A leucine flanked by a lysine and a nearby arginine marks the binding site on this target, a STAS/SEC14 domain-containing protein from Bacteroidota. The binder is a nanobody, and each chain is numbered sequentially rather than by an antibody scheme. All structures and outcomes are computed rather than measured, so every statement about binding is a prediction from a modelled interface.

Target sequence: MKSYATVDSSTKPIITVTFTGEKSTDENFQQYLDELQSCYDDRQQIAITFDANKAVIPKLSHQRKQALWLSQHWKLMENYCLGTAYVIPSAAIRAVLKMIFSFQNQPVPYKIFSNSEEAESWIEELISKAKVAN

Starting nanobody: EVQLVESGGGLVQAGGSLRLSCAASGFTSDDVRMDWYRQAPGKQRVVVASIDDDGDTIYSNSVKGRFTISRDNAKNTVYLQMNSLKPEDTAVYYCAAILIPDFQTIKLYWGQGTQVTVSS

A model of the two together, with the target as the first chain:
């Protein structure tokens, strides 16, 4: 099986998801959702950066599966996810992602960036604000 | 040359129905994702329905249950059946094709648009 994304949790509280460039399949997309869910196993606050430089738009059935996954994990994300950043250098791909997000509600703040430096700055801001509020 | 030509727009009373057509040329529409967008006066263009190469569909909440996207592979044509129309559905409707020939390349093609006006 070729992975749809790799999930790196070695630098918590920052989780880095890197899309591989593979097309979505039932198996690799489910593996991706399972790995996302496992990031919350220790109930620690996190922030997620998606490296979408190579991302392939998932099939519509998998987009629906992700929408269902978000609905099922809404409270988990509200409690433990500070926000999600999407790094997408291509303007054409950013436009398509905005279209996909029009079909999916998001439980936490998200932002789309053209470069990783801006995304990292925003993620650090989210983490910093969470420490002060706690 | 890739072309998308919309037709079927017009003036209709609220509660009525229209069927929009998008004739595709220069590619086979059943191999790509096809979308319908609309742009109301003074607003941004937004997607209302999508159909992918497997025939799966997705709809925006504002049209779900009223609009149906479909495809006729023999005619290389994508349709939008619009039922129970409301004045809020008044917009220019655009067909779009999303071609992904390479993992790093997305090509997005638009039709010219067709006006739908729903009167109360």
């Amino acid at each position: 099986m070729k992975s749809y994304a790799t999930v790196d949790s070695s630098t918590k509280p920052i989780i880095t998801v890197t899309f591989t460039g593979e097309k979505s399949t039932d198996e690799n997309f489910q593996q991706y959702l399972d790995e996302l869910q496992s990031c919350y196993d220790d109930r620690q606050q996190i922030a997620i950066t998606f490296d979408a430089n190579k991302a392939v738009i998932p099939k519509l059935s998998h987009q629906r599966k992700q929408a269902l996954w978000l609905s099922q994990h809404w409270k988990l994300m509200e409690n433990y996810c500070l926000g999600t950043a999407y790094v997408i250098p291509s303007a054409a791909i950013r436009a398509v992602l905005k279209m996909i997000f029009s079909f999916q509600n998001q439980p936490v703040p998200y932002k789309i960036f053209s470069n990783s430096e801006e995304a990292e700055s925003w993620i650090e801001e989210l983490i910093s604000k969470a420490k002060v509020a706690n | 040359e890739v072309q998308l030509v919309e037709s079927g727009g017009g003036l209709v009373q609220a509660g009525g129905s229209l069927r929009l057509s998008c004739a595709a040329s220069g590619f086979t529409s059943d191999d790509v994702r096809m979308d319908w967008y609309r742009q109301a006066p003074g607003k941004q263009r937004v997607v209302v329905a999508s159909i992918d190469d497997d025939g799966d569909t997705i709809y925006s909440n504002s049209v779900k249950g009223r609009f149906t996207i479909s495809r006729d592979n023999a005619k290389n044509t994508v349709y939008l059946q619009m039922n129970s129309l409301k004045p809020e559905d008044t917009a220019v409707y655009y067909c779009a094709a999303i071609l992904i020939p390479d993992f790093q390349t997305i090509k997005l093609y638009w039709g010219q648009g067709t006006q739908v006006t729903v009167s109360s």

At the start, CDR2 surrounds that leucine, target L60, and forms salt bridges with target K59 and R64. The binder's framework covers target M99 and F103, while CDR3 reaches target I57 and I93. Mutations always refer to the binder, which has an F103 of its own.

Trial 1 makes I106→A, and the model expects binding to rise. The CDR3 isoleucine lies against target I57 and I93, whereas alanine keeps only I93. A lost contact does not explain a gain, though the β-branched side chain may fit awkwardly here. This variant becomes the current lead.

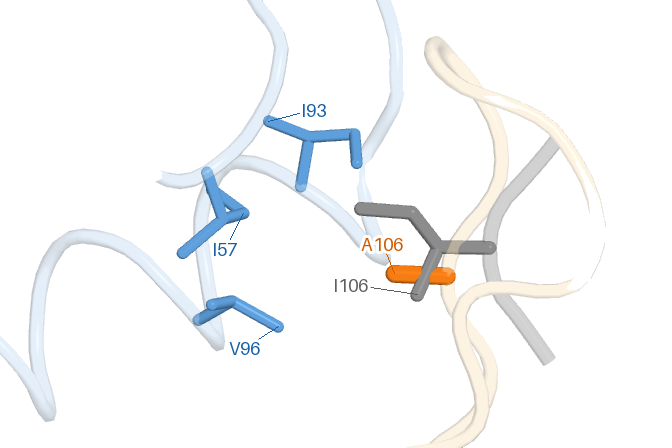
I106→A beside target I57, I93 and V96, with the old side chain gray, the new one orange and target residues blue. Dashes in these pictures mark polar contacts in a single prediction; only those that persist from model to model count as bonds in the text.

Trial 2 swaps in F103→L, and predicted binding ends up about level with the current lead. Both side chains rest on target G21, so the aromatic ring appears to offer nothing extra in this arrangement of CDR3. The mutation is not kept.

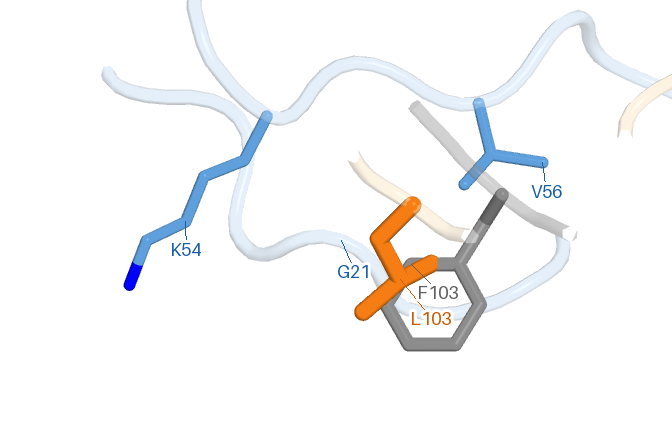
F103→L with target G21, K54 and V56.

Carrying R33→Q, F103→E, Q104→R and L108→Y, the trial 3 binder is predicted to attach less firmly. In the current lead, R33 of CDR1 meets target L60, while CDR3's F103 meets target G21, Q104 grazes target N53 and K54, and L108 lies on target M99. The variant cannot be placed reliably, so its contacts are unknown and no single mutation can be blamed.

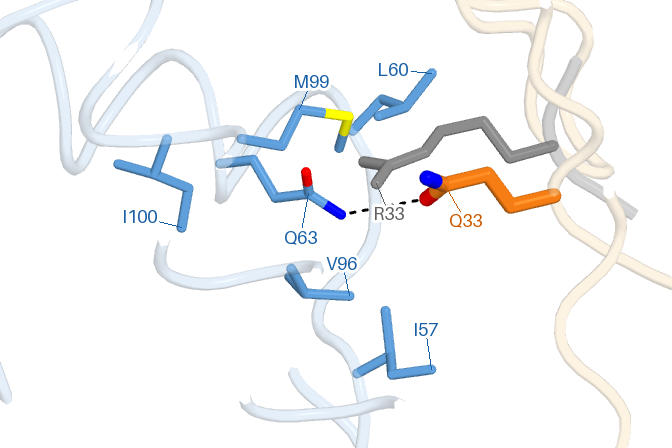
R33→Q with target I57, L60 and Q63.

Trial 4 tests F103→I, with predicted binding essentially unaffected. The side chain leaves target G21 for target K54, A55 and I93. Reaching a different, partly hydrophobic patch is apparently not enough, and the current lead stands.

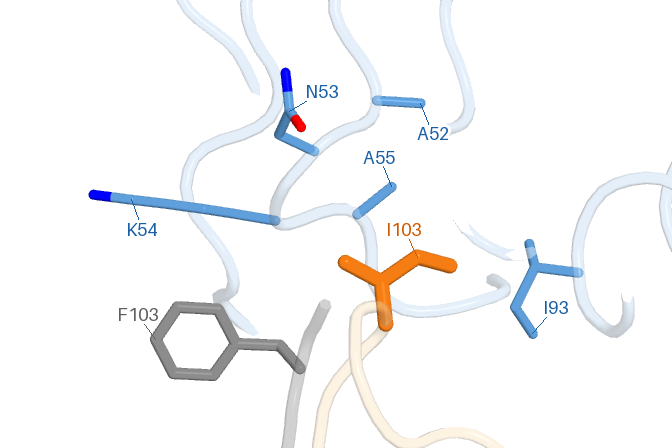
F103→I near target K54, A55 and I93, with the old binder laid onto the new pose.

In trial 5, the combination D31→N, D52→E, D56→K and Y59→T seems to hurt predicted binding badly. Beforehand, binder D31 and D56 form salt bridges with target K23 and R64, D52 hydrogen-bonds to the backbone of target L60, and Y59 brushes target F103. No dependable complex emerges afterwards. Plausibly, lysine repels the arginine, asparagine gives up a charge pair, and glutamate overreaches the backbone bond, but these effects are not separated.

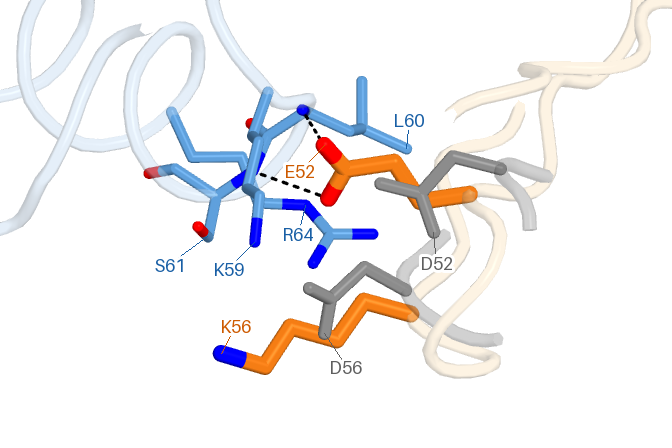
D52→E and D56→K with target K59, L60 and R64.

For I51→P in trial 6, the model expects binding to fall sharply. The isoleucine makes only glancing contact with target L60, too little to explain the loss, and the variant's position is uncertain. Proline removes a backbone NH and restricts the chain, so it may distort the strand that presents binder S50 and D52.

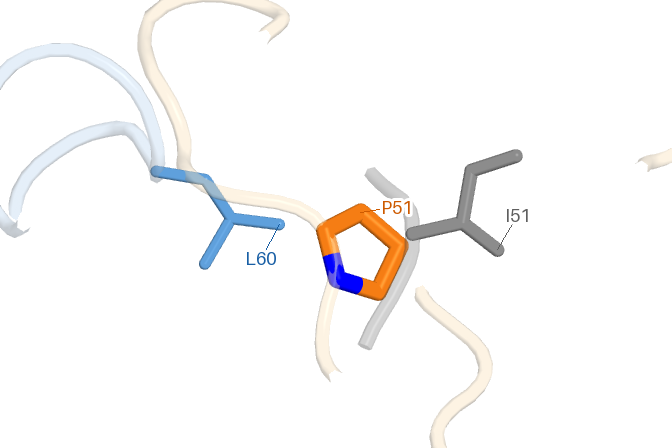
I51→P near target L60, with the variant laid onto the earlier pose.

Trial 7 swaps in T57→E and I58→K, giving a much weaker predicted binder. In the current lead's CDR2, T57 hydrogen-bonds through its backbone to target R64, and I58 nestles among target L60, R64 and F103. The variant has no trustworthy placement. A lysine would probably be unwelcome between hydrophobic residues and an arginine, although the glutamate may contribute too.

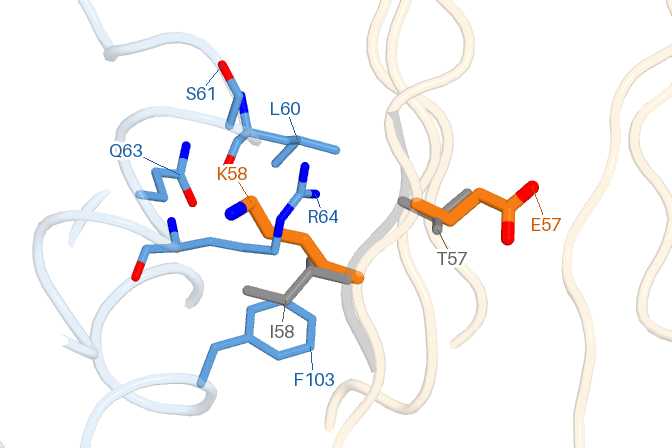
I58→K and T57→E near target L60, R64 and F103, with the variant laid onto the earlier pose.

With S50→R and I58→V, the trial 8 binder is expected to attach far less firmly. Both original residues touch target L60 and F103, and I58 also reaches target R64. The new contacts are unresolved. Arginine may crowd a space suited to serine, while valine may leave the neighbouring hydrophobic surface less well covered.

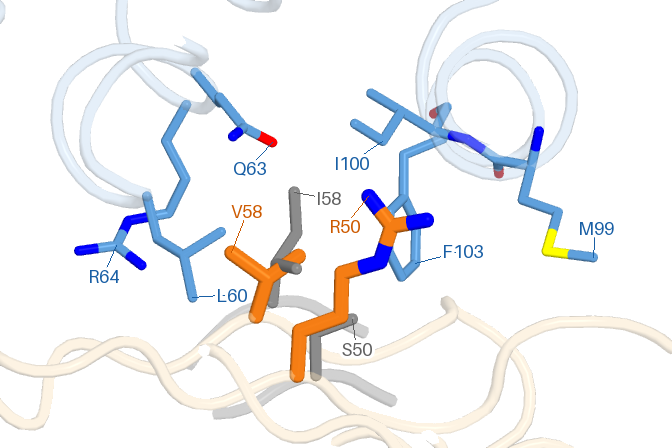
S50→R and I58→V with target L60, R64 and F103.

The verdict on S50→F, D54→Y, Y59→L and Q104→D in trial 9 is much poorer predicted binding. Binder Y59 and Q104 make only marginal contacts, but S50 sits against target L60 and F103, and D54 pairs with target K59. The model settles on no clear arrangement. Bulk at position 50 and the lost charge at 54 are both reasonable suspects.

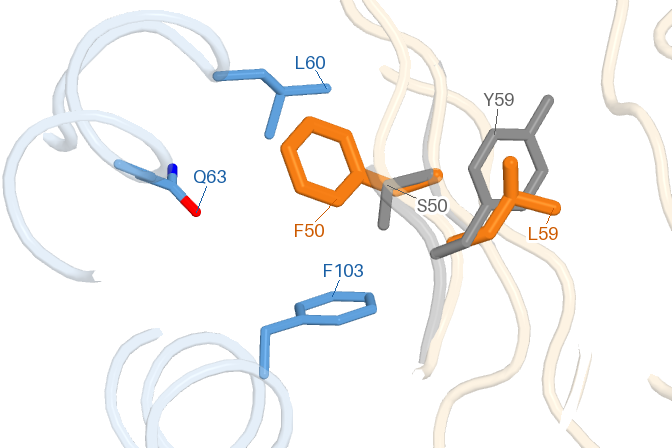
S50→F and Y59→L near target L60, Q63 and F103, with the variant laid onto the earlier pose.

In trial 10, the T57→Y mutation seems to do little to predicted binding. The hydrogen bond to target R64 survives, and binder D56 gains a contact with target S61. Position 57 bonds through its backbone, which probably explains why it tolerates a much larger side chain. The current lead is unchanged.

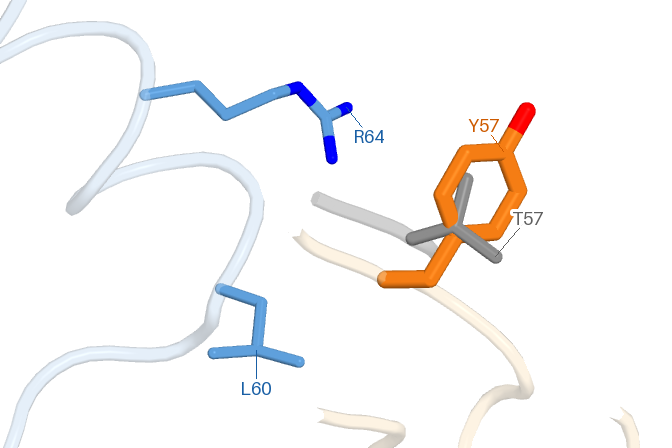
T57→Y with target L60 and R64.

For D54→W, D56→Y, T105→E and A106→M in trial 11, the model expects a steep drop in binding. In the current lead, the two aspartates pair with target K59 and R64, T105 has no lasting contact, and A106 touches target I93. The variant's geometry is uncertain. Neutral aromatic rings cannot form those salt bridges, a likely cause, though the CDR3 mutations are not tested separately.

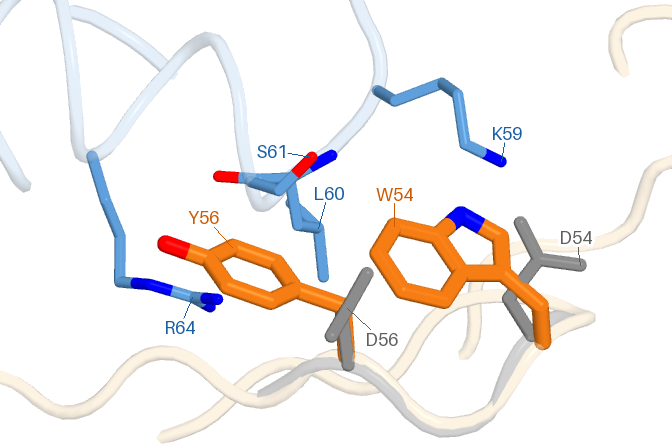
D54→W and D56→Y near target K59 and R64, with the variant laid onto the earlier pose.

Trial 12 swaps in L108→E, and the result is a weaker predicted binder. The CDR3 leucine lies against target M99, while the glutamate variant cannot be positioned with confidence. Holding a carboxylate against methionine would probably cost hydration without supplying a charge partner.

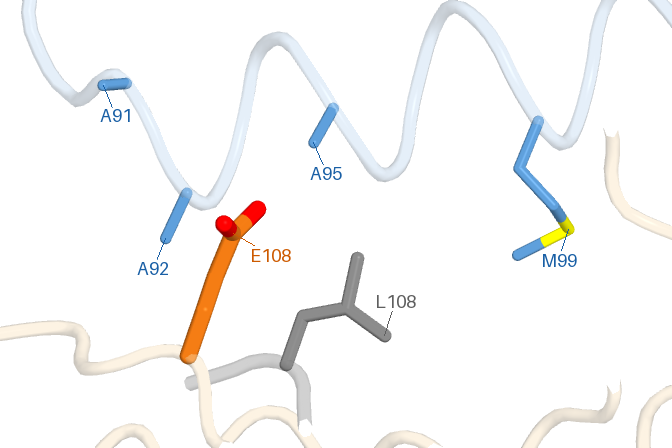
L108→E with target A92, A95 and M99.

Carrying D53→N and I58→M, the trial 13 binder is predicted to attach more firmly. Binder position 53 has no persistent target contact before or after. At 58, methionine keeps target R64 and F103 and exchanges target L60 for Q63. Its flexible, uncharged chain may follow this surface better, although removing a charge at 53 could also matter. Both mutations enter the current lead.

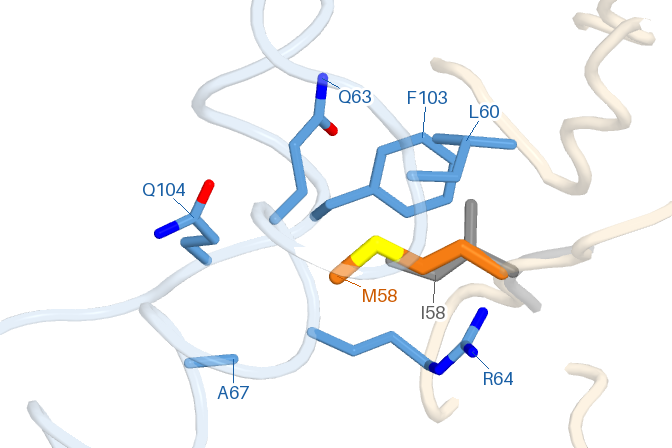
I58→M with target L60, Q63, R64 and F103.

Trial 14 combines I98→M, F103→L, T105→E and A106→L, and the outcome is greatly improved predicted binding. Binder F103 has no stable contact in the preceding lead, whereas L103 settles among target A55, I57, I93 and L97 and forms a main-chain hydrogen bond with A55. Binder M98 rests on target I57 and L106 on target I93 and V96, where their predecessors only skim the surface. Position 105 still has no steady partner.

Elsewhere, framework residues R45, V46 and V47 gain contacts around target M99 and S102, while binder R33 loses a hydrogen bond to target Q63. Since F103→L alone is neutral in trial 2, the gain plausibly reflects CDR3 reseating as a unit. All four mutations are carried forward.

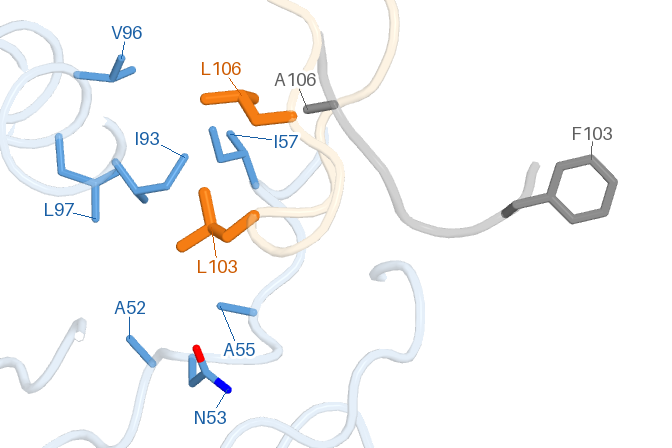
F103→L and A106→L near target A55, I57, I93, V96 and L97, with the old binder laid onto the new pose.

In trial 15, the reversal L103→F seems to hurt predicted binding severely. Phenylalanine retains the leucine's contacts, including the hydrogen bond, and adds target A52. However, binder P101 and D102 lose target V56, and binder Q104 loses target K54. The larger ring may therefore fit only by displacing its neighbours. Leucine matters in this setting, even though the two residues are interchangeable in the earlier loop.

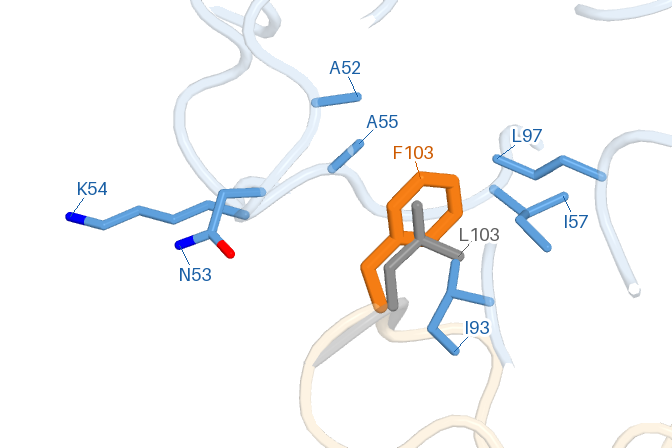
L103→F with target A52, K54, A55, I57, I93 and L97.

The best design overall comes from trial 14 and differs from the start by D53→N, I58→M, I98→M, F103→L, T105→E and I106→L. Its interface is modelled with confidence, and its predicted binding is far better than the starting nanobody's.

Final sequence: EVQLVESGGGLVQAGGSLRLSCAASGFTSDDVRMDWYRQAPGKQRVVVASIDNDGDTMYSNSVKGRFTISRDNAKNTVYLQMNSLKPEDTAVYYCAAMLIPDLQELKLYWGQGTQVTVSS

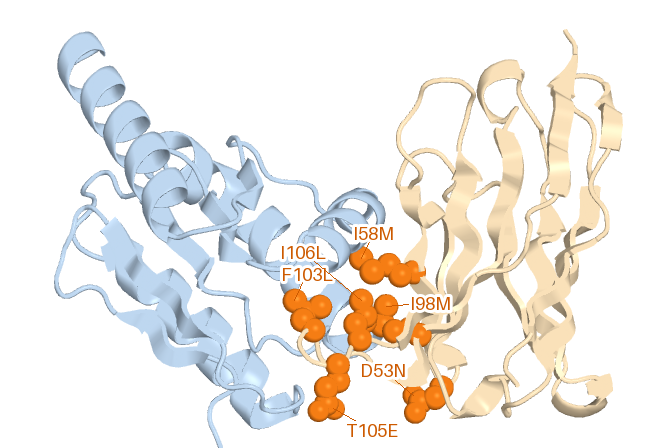
The final complex, with the target pale blue, the binder pale orange and side chains that differ from the start as orange spheres.

Against this target, the predictions favor aliphatic CDR3 side chains on the patch formed by target A55, I57, I93, V96 and L97. Binder L103 has the most direct support, in the company of M98 and L106, and position 108 does better with leucine than with glutamate. Main-chain bonds from binder P101 and L103 to target I57 and A55 secure the loop, while framework Y37, R45, V47 and W110 surround target M99.

In CDR2, the predictions favor a small residue at 50, a flexible hydrophobic one at 58, and aspartates at 52, 54 and 56 facing the target's L60 backbone, K59 and R64, although this evidence comes from grouped mutations. They argue against proline at 51 and phenylalanine at 103 in the final loop and, less directly, against bulk at 50, positive charge at 56 or 58, and loss of the salt bridges.